Engineer: The target is nucleoside 2-deoxyribosyltransferase from Variovorax.

Target sequence: MEALAPFHAAHNAGTPRQIFQENMRMLRRADGVIANLAPFRGAEPDAGTVFEVGAAHALGVPVVAYGVGTGSYSDRVRALYGAIADERGVLRDRAGHIIEDWGLPMNLMLACAVPIEDDPVNALRKLKELLATN

Starting nanobody, numbered sequentially: EVQLLESGGGLVQPGGSLRLSCAASGRHFDFFMMAWFRQAPGKERELVSEIMGEDMLYYADSVKGRFTISRDNSKNTLYLQMNSLKPEDTAVYYCNALMEMGKAAAFYWGQGTLVTVSS

The predicted pose of the binder on its target:
Amino acid sequence: MEALAPFHAAHNAGTPRQIFQENMRMLRRADGVIANLAPFRGAEPDAGTVFEVGAAHALGVPVVAYGVGTGSYSDRVRALYGAIADERGVLRDRAGHIIEDWGLPMNLMLACAVPIEDDPVNALRKLKELLATN
Amino acid sequence: EVQLLESGGGLVQPGGSLRLSCAASGRHFDFFMMAWFRQAPGKERELVSEIMGEDMLYYADSVKGRFTISRDNSKNTLYLQMNSLKPEDTAVYYCNALMEMGKAAAFYWGQGTLVTVSS
């Protein structure tokens, strides 16, 4: 079960700026983060979540991701949007944009920044292990 | 700002009882996971008990039947009732919570409360 049926508490109320500022305060004070990076509305994870992962990583806050699924990023893009290799073997979508093809489960910035677990229970277990030695 | 404050630790004889509290403070919060960990001298911190949502409880085998975790959402407080205490329960007990931020969640530790069980 997702950890996952996130409770939409009143602390999410307020203006967009207030919500952003509170979330940044939470990240600066957090001992760790788990993040659902499942594709959302396309081949990419939720943009807000990606921003929070990037911020936490830069702050030195441990992050463990989950929900990415199997297969490579390029396979997911091909399945959703189509792809063709150009004359040099470079994979491109129908708009001509290069598709990253490193064999990684998601964009290299995310795939390199954080460990990835299969599901939220495993992600939380991994995070707790990392934090328990502190 | 989220803060977790443990209380209720102390010195107790074997067979005794203690009730730990963890008061969560902040503007407004709702944690979908809260837990108690403990760290005995010279050992790694270990999970003691966990409550996820309203229904999902976990107890380490070493405390099952003796410890009861509960929460009072109206007071934003997590409890651990510890009965039939043994010397091996001696440890610093830490409150732990997971607070949601959309599809991410932030993980927080309390500062700990010492429990000493000795004759």
């Amino acid at each position: 079960m997702e950890a996952l049926a996130p409770f939409h508490a009143a602390h999410n109320a307020g203006t967009p700026r207030q919500i952003f500022q509170e979330n940044m305060r939470m990240l600066r004070r957090a001992d760790g983060v788990i993040a659902n990076l499942a594709p959302f509305r396309g081949a990419e994870p939720d943009a807000g979540t990606v921003f929070e992962v990037g911020a936490a990583h830069a702050l030195g806050v441990p992050v463990v991701a989950y929900g990415v699924g199997t297969g490579s990023y390029s396979d997911r893009v091909r399945a959703l949007y189509g792809a063709i290799a150009d004359e040099r073997g470079v994979l491109r979508d129908r708009a001509g944009h290069i598709i990253e093809d490193w064999g990684l489960p998601m964009n290299l910035m995310l795939a390199c920044a954080v460990p990835i677990e299969d599901d939220p229970v495993n992600a939380l277990r991994k995070l707790k292990e990392l934090l328990a030695t502190n | 700002e989220v803060q977790l404050l443990e209380s209720g630790g102390g010195l107790v004889q074997p067979g005794g009882s203690l009730r730990l509290s963890c008061a969560a403070s902040g503007r407004h919060f709702d944690f979908f996971m809260m837990a108690w960990f403990r760290q005995a001298p010279g050992k790694e911190r270990e999970l003691v008990s966990e409550i996820m949502g309203e229904d999902m409880l976990y107890y380490a085998d070493s405390v099952k039947g003796r410890f009861t975790i509960s929460r009072d959402n109206s007071k934003n407080t997590l409890y651990l009732q510890m009965n039939s205490l043994k010397p091996e329960d001696t440890a610093v007990y830490y409150c732990n919570a997971l607070m949601e931020m959309g599809k991410a969640a932030a993980f927080y530790w309390g500062q700990g409360t010492l429990v000493t069980v000795s004759s």

Analyst: All structures here are computer models, and all binding effects are predicted from them rather than measured.

Engineer: The first step makes Met101Ser, Lys103Leu and Ala105Phe in the binder's CDR3 loop. What happens?

Analyst: Met101 contacts target Asn23, Met26, Leu27 and Glu52, while Lys103 and Ala105 form backbone hydrogen bonds with target Asn36 and Ile34, respectively. Predicted binding is reduced. No reliable pose emerges, so the cause is unclear, and the starting design remains the running best.

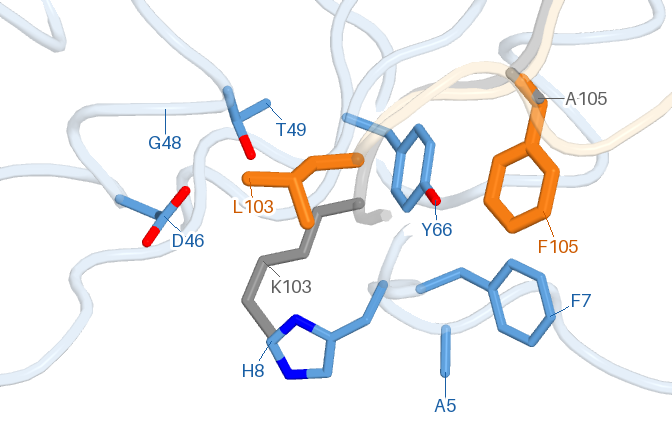
Lys103Leu and Ala105Phe near target Asp46 and Thr49, with old side chains gray, new ones orange and target residues blue. Throughout, dashed lines are the polar contacts of just the one model drawn; the text counts only contacts that most of the models share.

Engineer: What about Glu50Arg, Gly102Thr and Ala105Ser?

Analyst: Glu50, in CDR2, forms a salt bridge with target Lys128, Gly102 has no stable partner, and Ala105 pairs with target Ile34. Predicted binding is greatly reduced, and the pose is uncertain. Arginine may repel the lysine, though that change isn't isolated.

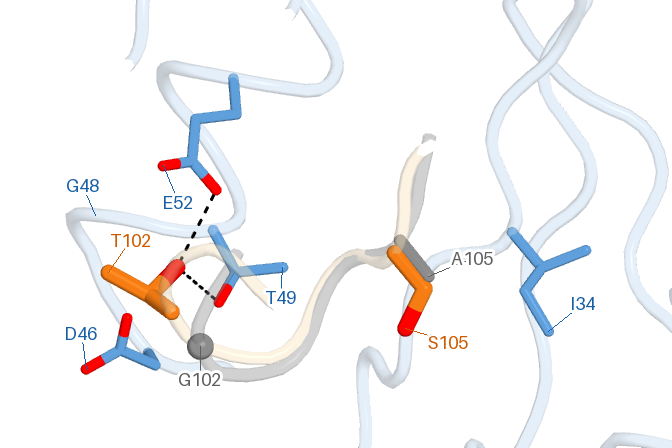
Ala105Ser and Gly102Thr with target Ile34, Thr49 and Glu52.

Engineer: And Met33Ser with Tyr108Asn?

Analyst: Met33, in CDR1, rests on target Leu124. Tyr108 lies against target Arg29 and Ala30 and hydrogen-bonds to the Met26 backbone. The pair sharply reduces predicted binding. There is no dependable pose, but both smaller, polar replacements plausibly give up packing.

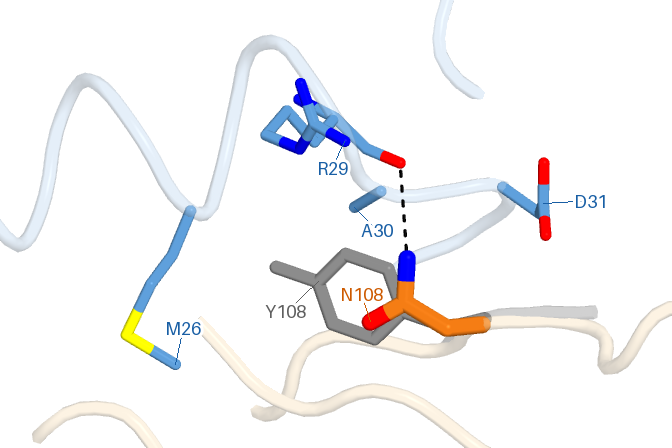
Tyr108Asn beside target Met26, Arg29 and Ala30.

Engineer: What does Ala105Val do alone?

Analyst: Ala105 pairs backbone to backbone with Ile34, in a target strand. Predicted binding is reduced, with no trustworthy placement of the binder. Valine normally suits strands and could make the same bond, so the contacts don't explain this.

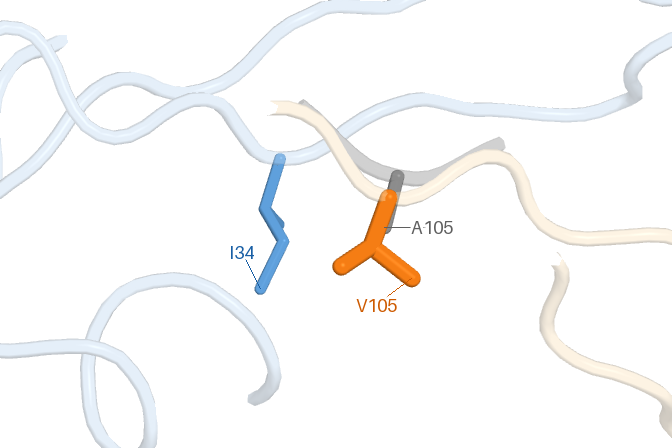
Ala105Val next to target Ile34.

Engineer: How do Lys103Arg and Ala106Tyr fare?

Analyst: Besides its backbone bond, Lys103 touches target Phe40, Asp46 and Thr49. Ala106 only grazes target Ala30, Gly32 and Val33. Predicted binding is improved, making this the running best. Arg103 keeps the lysine's contacts. Tyr106 reaches target Met26, Leu27, Ala30 and Val33 and hydrogen-bonds to Glu52, while binder Met101 loses target Leu27. The ring may fill a hydrophobic space while satisfying its hydroxyl, although arginine could also contribute.

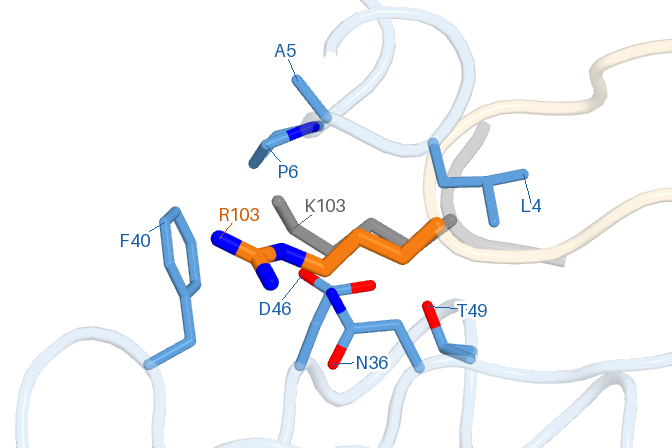
Lys103Arg among target Asn36, Phe40, Asp46 and Thr49.

Engineer: From there, what about Gly102Met, Tyr106His and Tyr108Gln?

Analyst: Gly102 brushes target Phe7, and both tyrosines engage the target helix around Met26 and Ala30. Predicted binding is greatly reduced. The pose is unresolved, but smaller, more polar side chains may cover that helix less well.

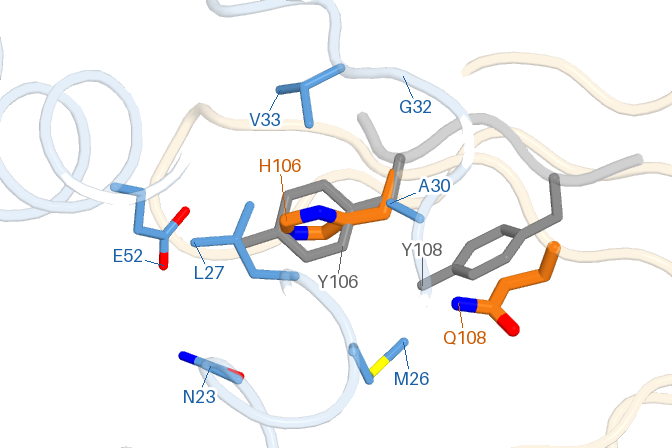
Tyr106His and Tyr108Gln with target Met26, Ala30 and Glu52.

Engineer: And Arg27Gly with Ala105Pro?

Analyst: Arg27, in CDR1, just reaches target Glu22, and Ala105 both touches and bonds to target Ile34. This step strongly reduces predicted binding and yields no reliable pose. Proline lacks the amide hydrogen used in strand pairing, which is one likely cause.

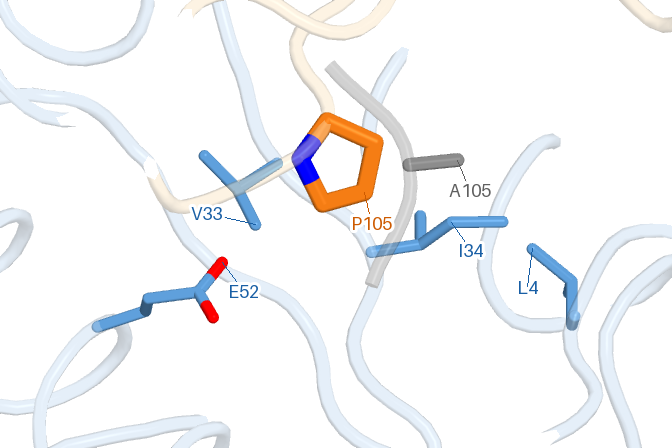
Ala105Pro overlaid on the earlier design's pose, near target Val33 and Ile34.

Engineer: What follows from Arg27Val, Phe29Ile and Gly102Met?

Analyst: Phe29, in CDR1, leans on target Met26, while Arg27 and Gly102 skim target Glu22 and Phe7. Predicted binding is reduced. The binder shifts: its Val27 and Val2 meet target Met26, but Ile29 has no lasting contact. Binder Glu50 loses its salt bridge, and Leu98 and Met101 leave target Leu124 and Met26. Those losses may outweigh the gains.

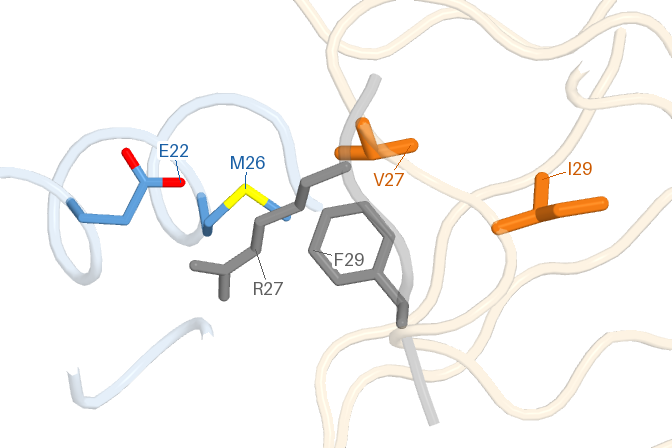
Arg27Val and Phe29Ile beside target Glu22 and Met26.

Engineer: How about Met101Leu and Ala105Ile?

Analyst: Met101 sits against target Asn23 and Met26, and Ala105 against target Ile34. Together the changes reduce predicted binding. Leu101 adds target Phe7 and Ile105 keeps the backbone bond, but binder Leu98 and Arg103 lose target Leu124 and Phe40. Binder Arg27 also approaches target Arg25, so repulsion may contribute.

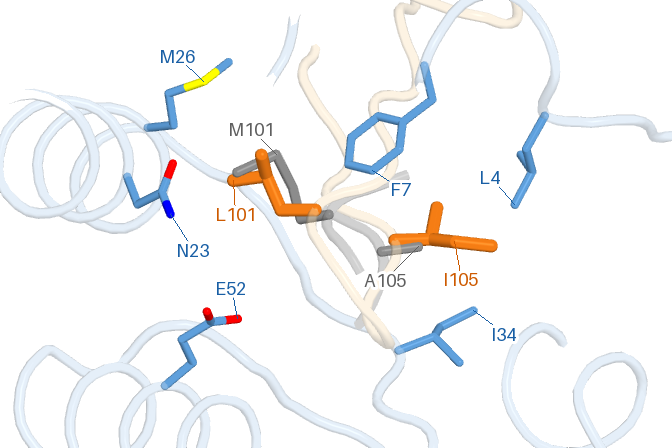
Met101Leu and Ala105Ile with target Phe7, Asn23, Met26 and Ile34.

Engineer: What if Ala105Ile comes with Glu100Gly?

Analyst: Ala105 pairs with target Ile34, and Glu100 has only a glancing contact with target Phe7. Predicted binding is essentially unchanged, so the running best stays. In a shifted pose, Ile105 keeps its bond and touches Phe7, and binder Arg27 forms a salt bridge with target Glu22. Contacts with target Leu124 and Lys128 are lost, perhaps cancelling those gains. A larger residue can evidently fit at 105.

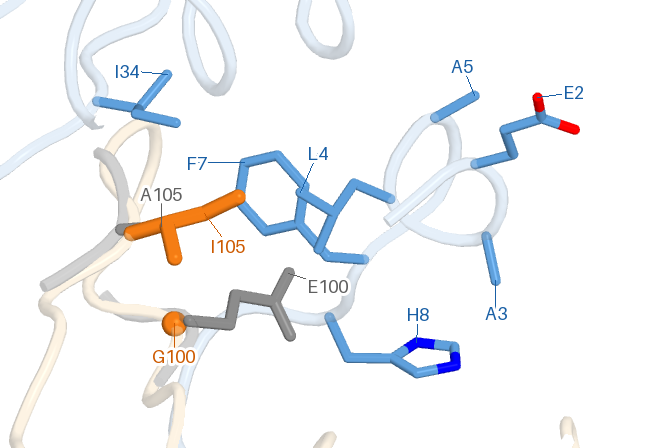
Ala105Ile and Glu100Gly near target Phe7, His8 and Ile34.

Engineer: What does Phe107Asn do?

Analyst: Phe107 bonds to the backbone of target Asp31 and Gly32, and its ring lies against Leu124, Leu127, Lys128 and Leu131 on a target helix. Predicted binding is greatly reduced, with no clear pose. A short, polar amide probably suits this leucine-rich patch poorly.

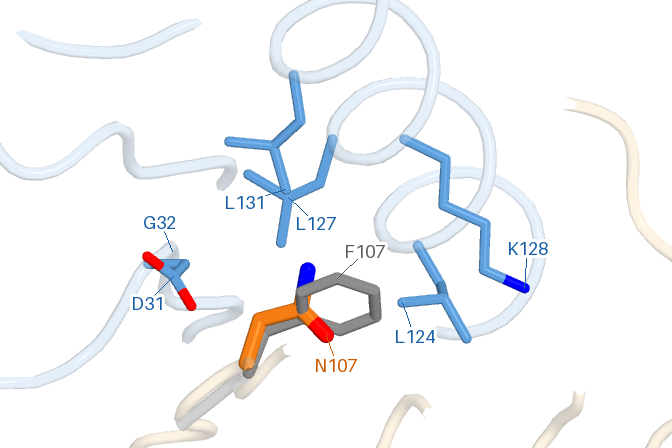
Phe107Asn overlaid on the earlier design's pose, by target Leu124, Leu127 and Leu131.

Engineer: And Phe32Leu with Arg103Tyr?

Analyst: Phe32, in CDR1, touches target Met1. Arg103 bonds to target Asn36 and contacts Phe40, Asp46 and Thr49. Predicted binding is about unchanged, and neither change is kept. Leu32 makes only faint contact, while Tyr103 retains the arginine's partners and adds target Leu4, Ala5 and Pro6. The backbone bond may matter more at 103 than extra packing.

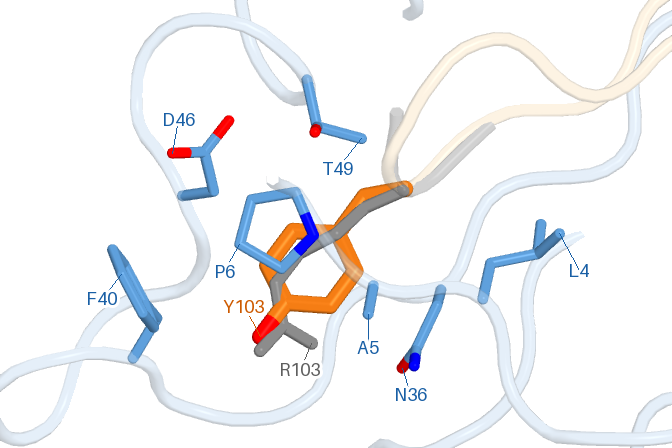
Arg103Tyr among target Leu4, Pro6, Asn36 and Phe40.

Engineer: How does Phe107Lys fare?

Analyst: The ring it replaces sits among the target's leucines, beside Lys128. Here predicted binding is sharply reduced, and no pose is convincing. Placing a positive charge on a hydrophobic patch, near another positive charge, is probably costly.

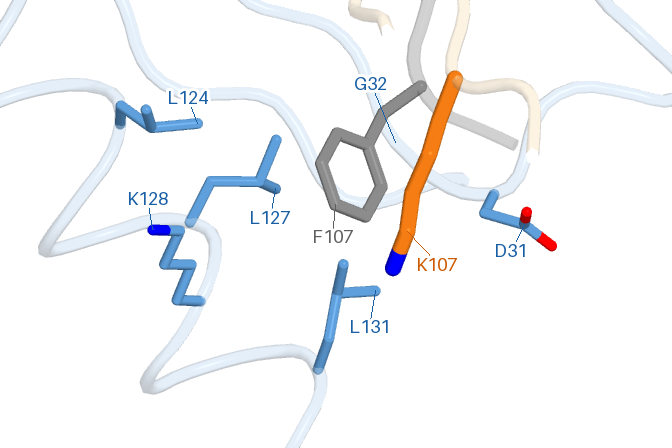
Phe107Lys with target Leu124, Leu127, Lys128 and Leu131.

Engineer: What about Phe29Leu, Arg103Lys and Tyr108Arg?

Analyst: Phe29 touches target Met26, Arg103 pairs with target Asn36, and Tyr108 lies on target Arg29 and Ala30. The combination greatly reduces predicted binding and leaves the pose in doubt. Lysine made the same contacts at 103 earlier, so repulsion between binder Arg108 and target Arg29, or lost aromatic packing, seems a likelier cause.

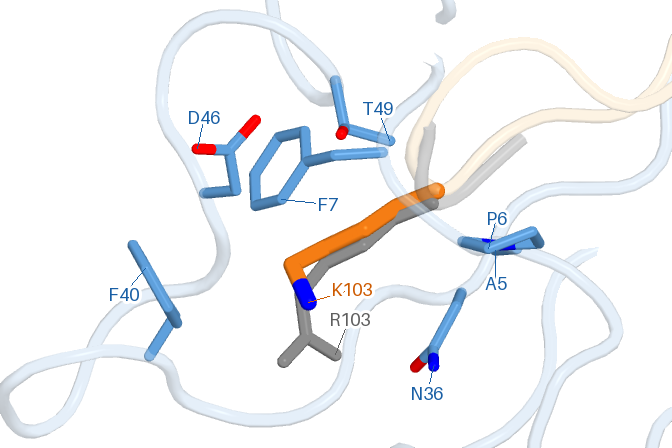
Arg103Lys near target Asn36, Phe40 and Asp46.

Engineer: And Met52Thr, Ala105Pro and Tyr108Ile?

Analyst: Met52, in CDR2, has no consistent contact, while Ala105 and Tyr108 bond to the target backbone at Ile34 and Met26. Predicted binding is strongly reduced, without a dependable pose. Proline may again disrupt strand pairing, though its effect isn't separated from the others.

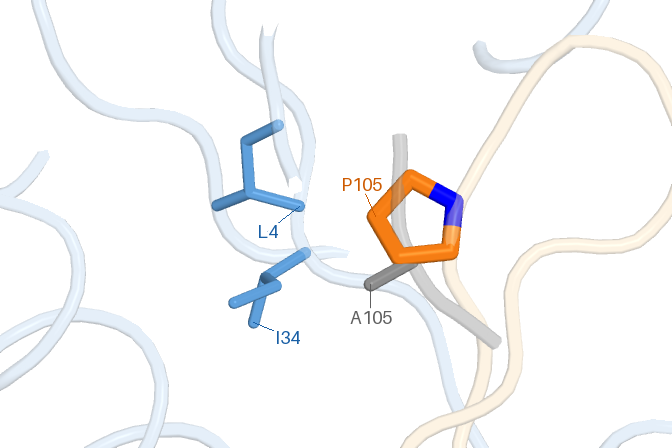
Ala105Pro overlaid on the earlier design's pose, with target Leu4 and Ile34.

Engineer: What does Phe107Met do?

Analyst: Phe107 spans the target's leucine patch and pairs with its Asp31 and Gly32. Predicted binding is improved, and this becomes the running best. Met107 keeps the backbone bonds but rests only on target Gly32 and Leu127. Binder Glu50 loses its salt bridge, and Arg103 leaves target Phe40. The contacts don't explain the gain, though a flexible hydrophobic chain might fit more easily than a rigid ring.

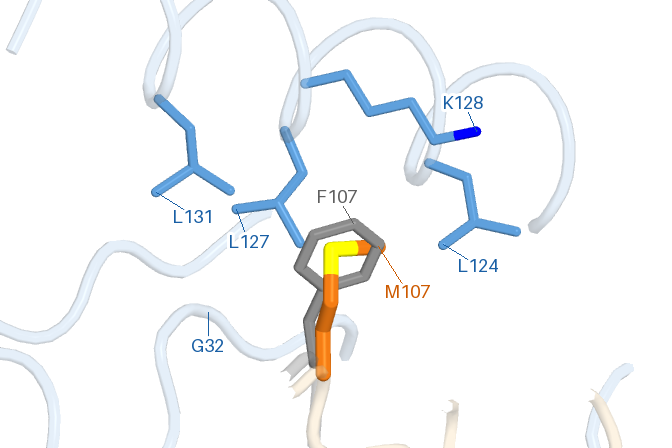
Phe107Met beside target Gly32, Leu124 and Leu127.

Engineer: How about Arg103Glu, Tyr106Ala and Tyr108Met?

Analyst: Arg103 now contacts target Asn36 and Asp46. Tyr106 covers target Met26, Leu27, Ala30 and Val33 and bonds to Glu52, and Tyr108 engages target Met26, Arg29 and Ala30. This step improves predicted binding and gives a new running best. Glu103 keeps the backbone pairing, adds a hydrogen bond to Asn36 and touches target Thr49. Ala106 makes only light contact, and Met108 lies on Met26 and Arg29. The pose shifts, so binder Val2 and Arg27 gain hydrogen bonds to target Glu22 and Asn23, while binder Trp109 loses its backbone bond to target Asp31. The new seating may compensate for the lost rings, but no single change can be credited.

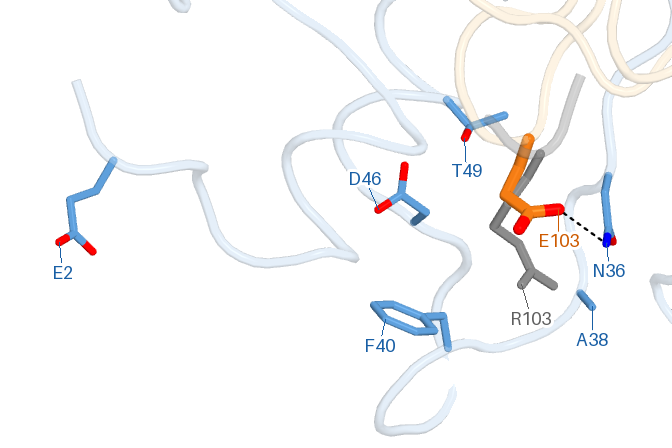
Arg103Glu with target Asn36, Asp46 and Thr49.

Engineer: Which design is best overall?

Analyst: That one, with predicted binding greatly improved over the start. Its net changes are Lys103Glu, Phe107Met and Tyr108Met.

Final sequence: EVQLLESGGGLVQPGGSLRLSCAASGRHFDFFMMAWFRQAPGKERELVSEIMGEDMLYYADSVKGRFTISRDNSKNTLYLQMNSLKPEDTAVYYCNALMEMGEAAAMMWGQGTLVTVSS

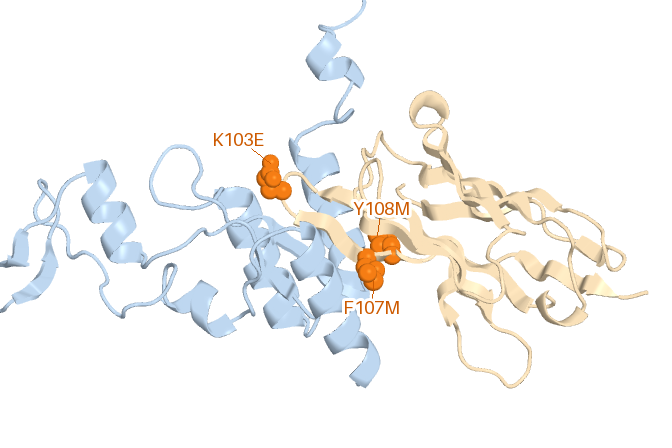
The final complex, with the target pale blue, the binder pale orange and side chains that differ from the start as orange spheres.

Engineer: What does this target want from a binder?

Analyst: The predictions favor a CDR3 that runs along the target's strand, with binder positions 103, 105 and 107 bonding to the backbone of target Asn36, Ile34, Gly32 and Asp31. Position 107 needs a hydrophobic side chain, with methionine ahead of phenylalanine. Position 103 accepts varied side chains, and alanine is the safest choice at 105. Tyrosine and alanine at 106 each appear in an improved combination.

The best model covers target Met26 with binder Phe29, Met101 and Met108, and target Leu124 with binder Met33, Met52 and Leu98. It also restores the salt bridge from binder Glu50 to target Lys128.

In the binder, the predictions disfavor asparagine or lysine at 107 and valine at 105. On the weaker evidence of combined changes, they also disfavor proline at 105, arginine at 50, and asparagine, glutamine, arginine or isoleucine at 108.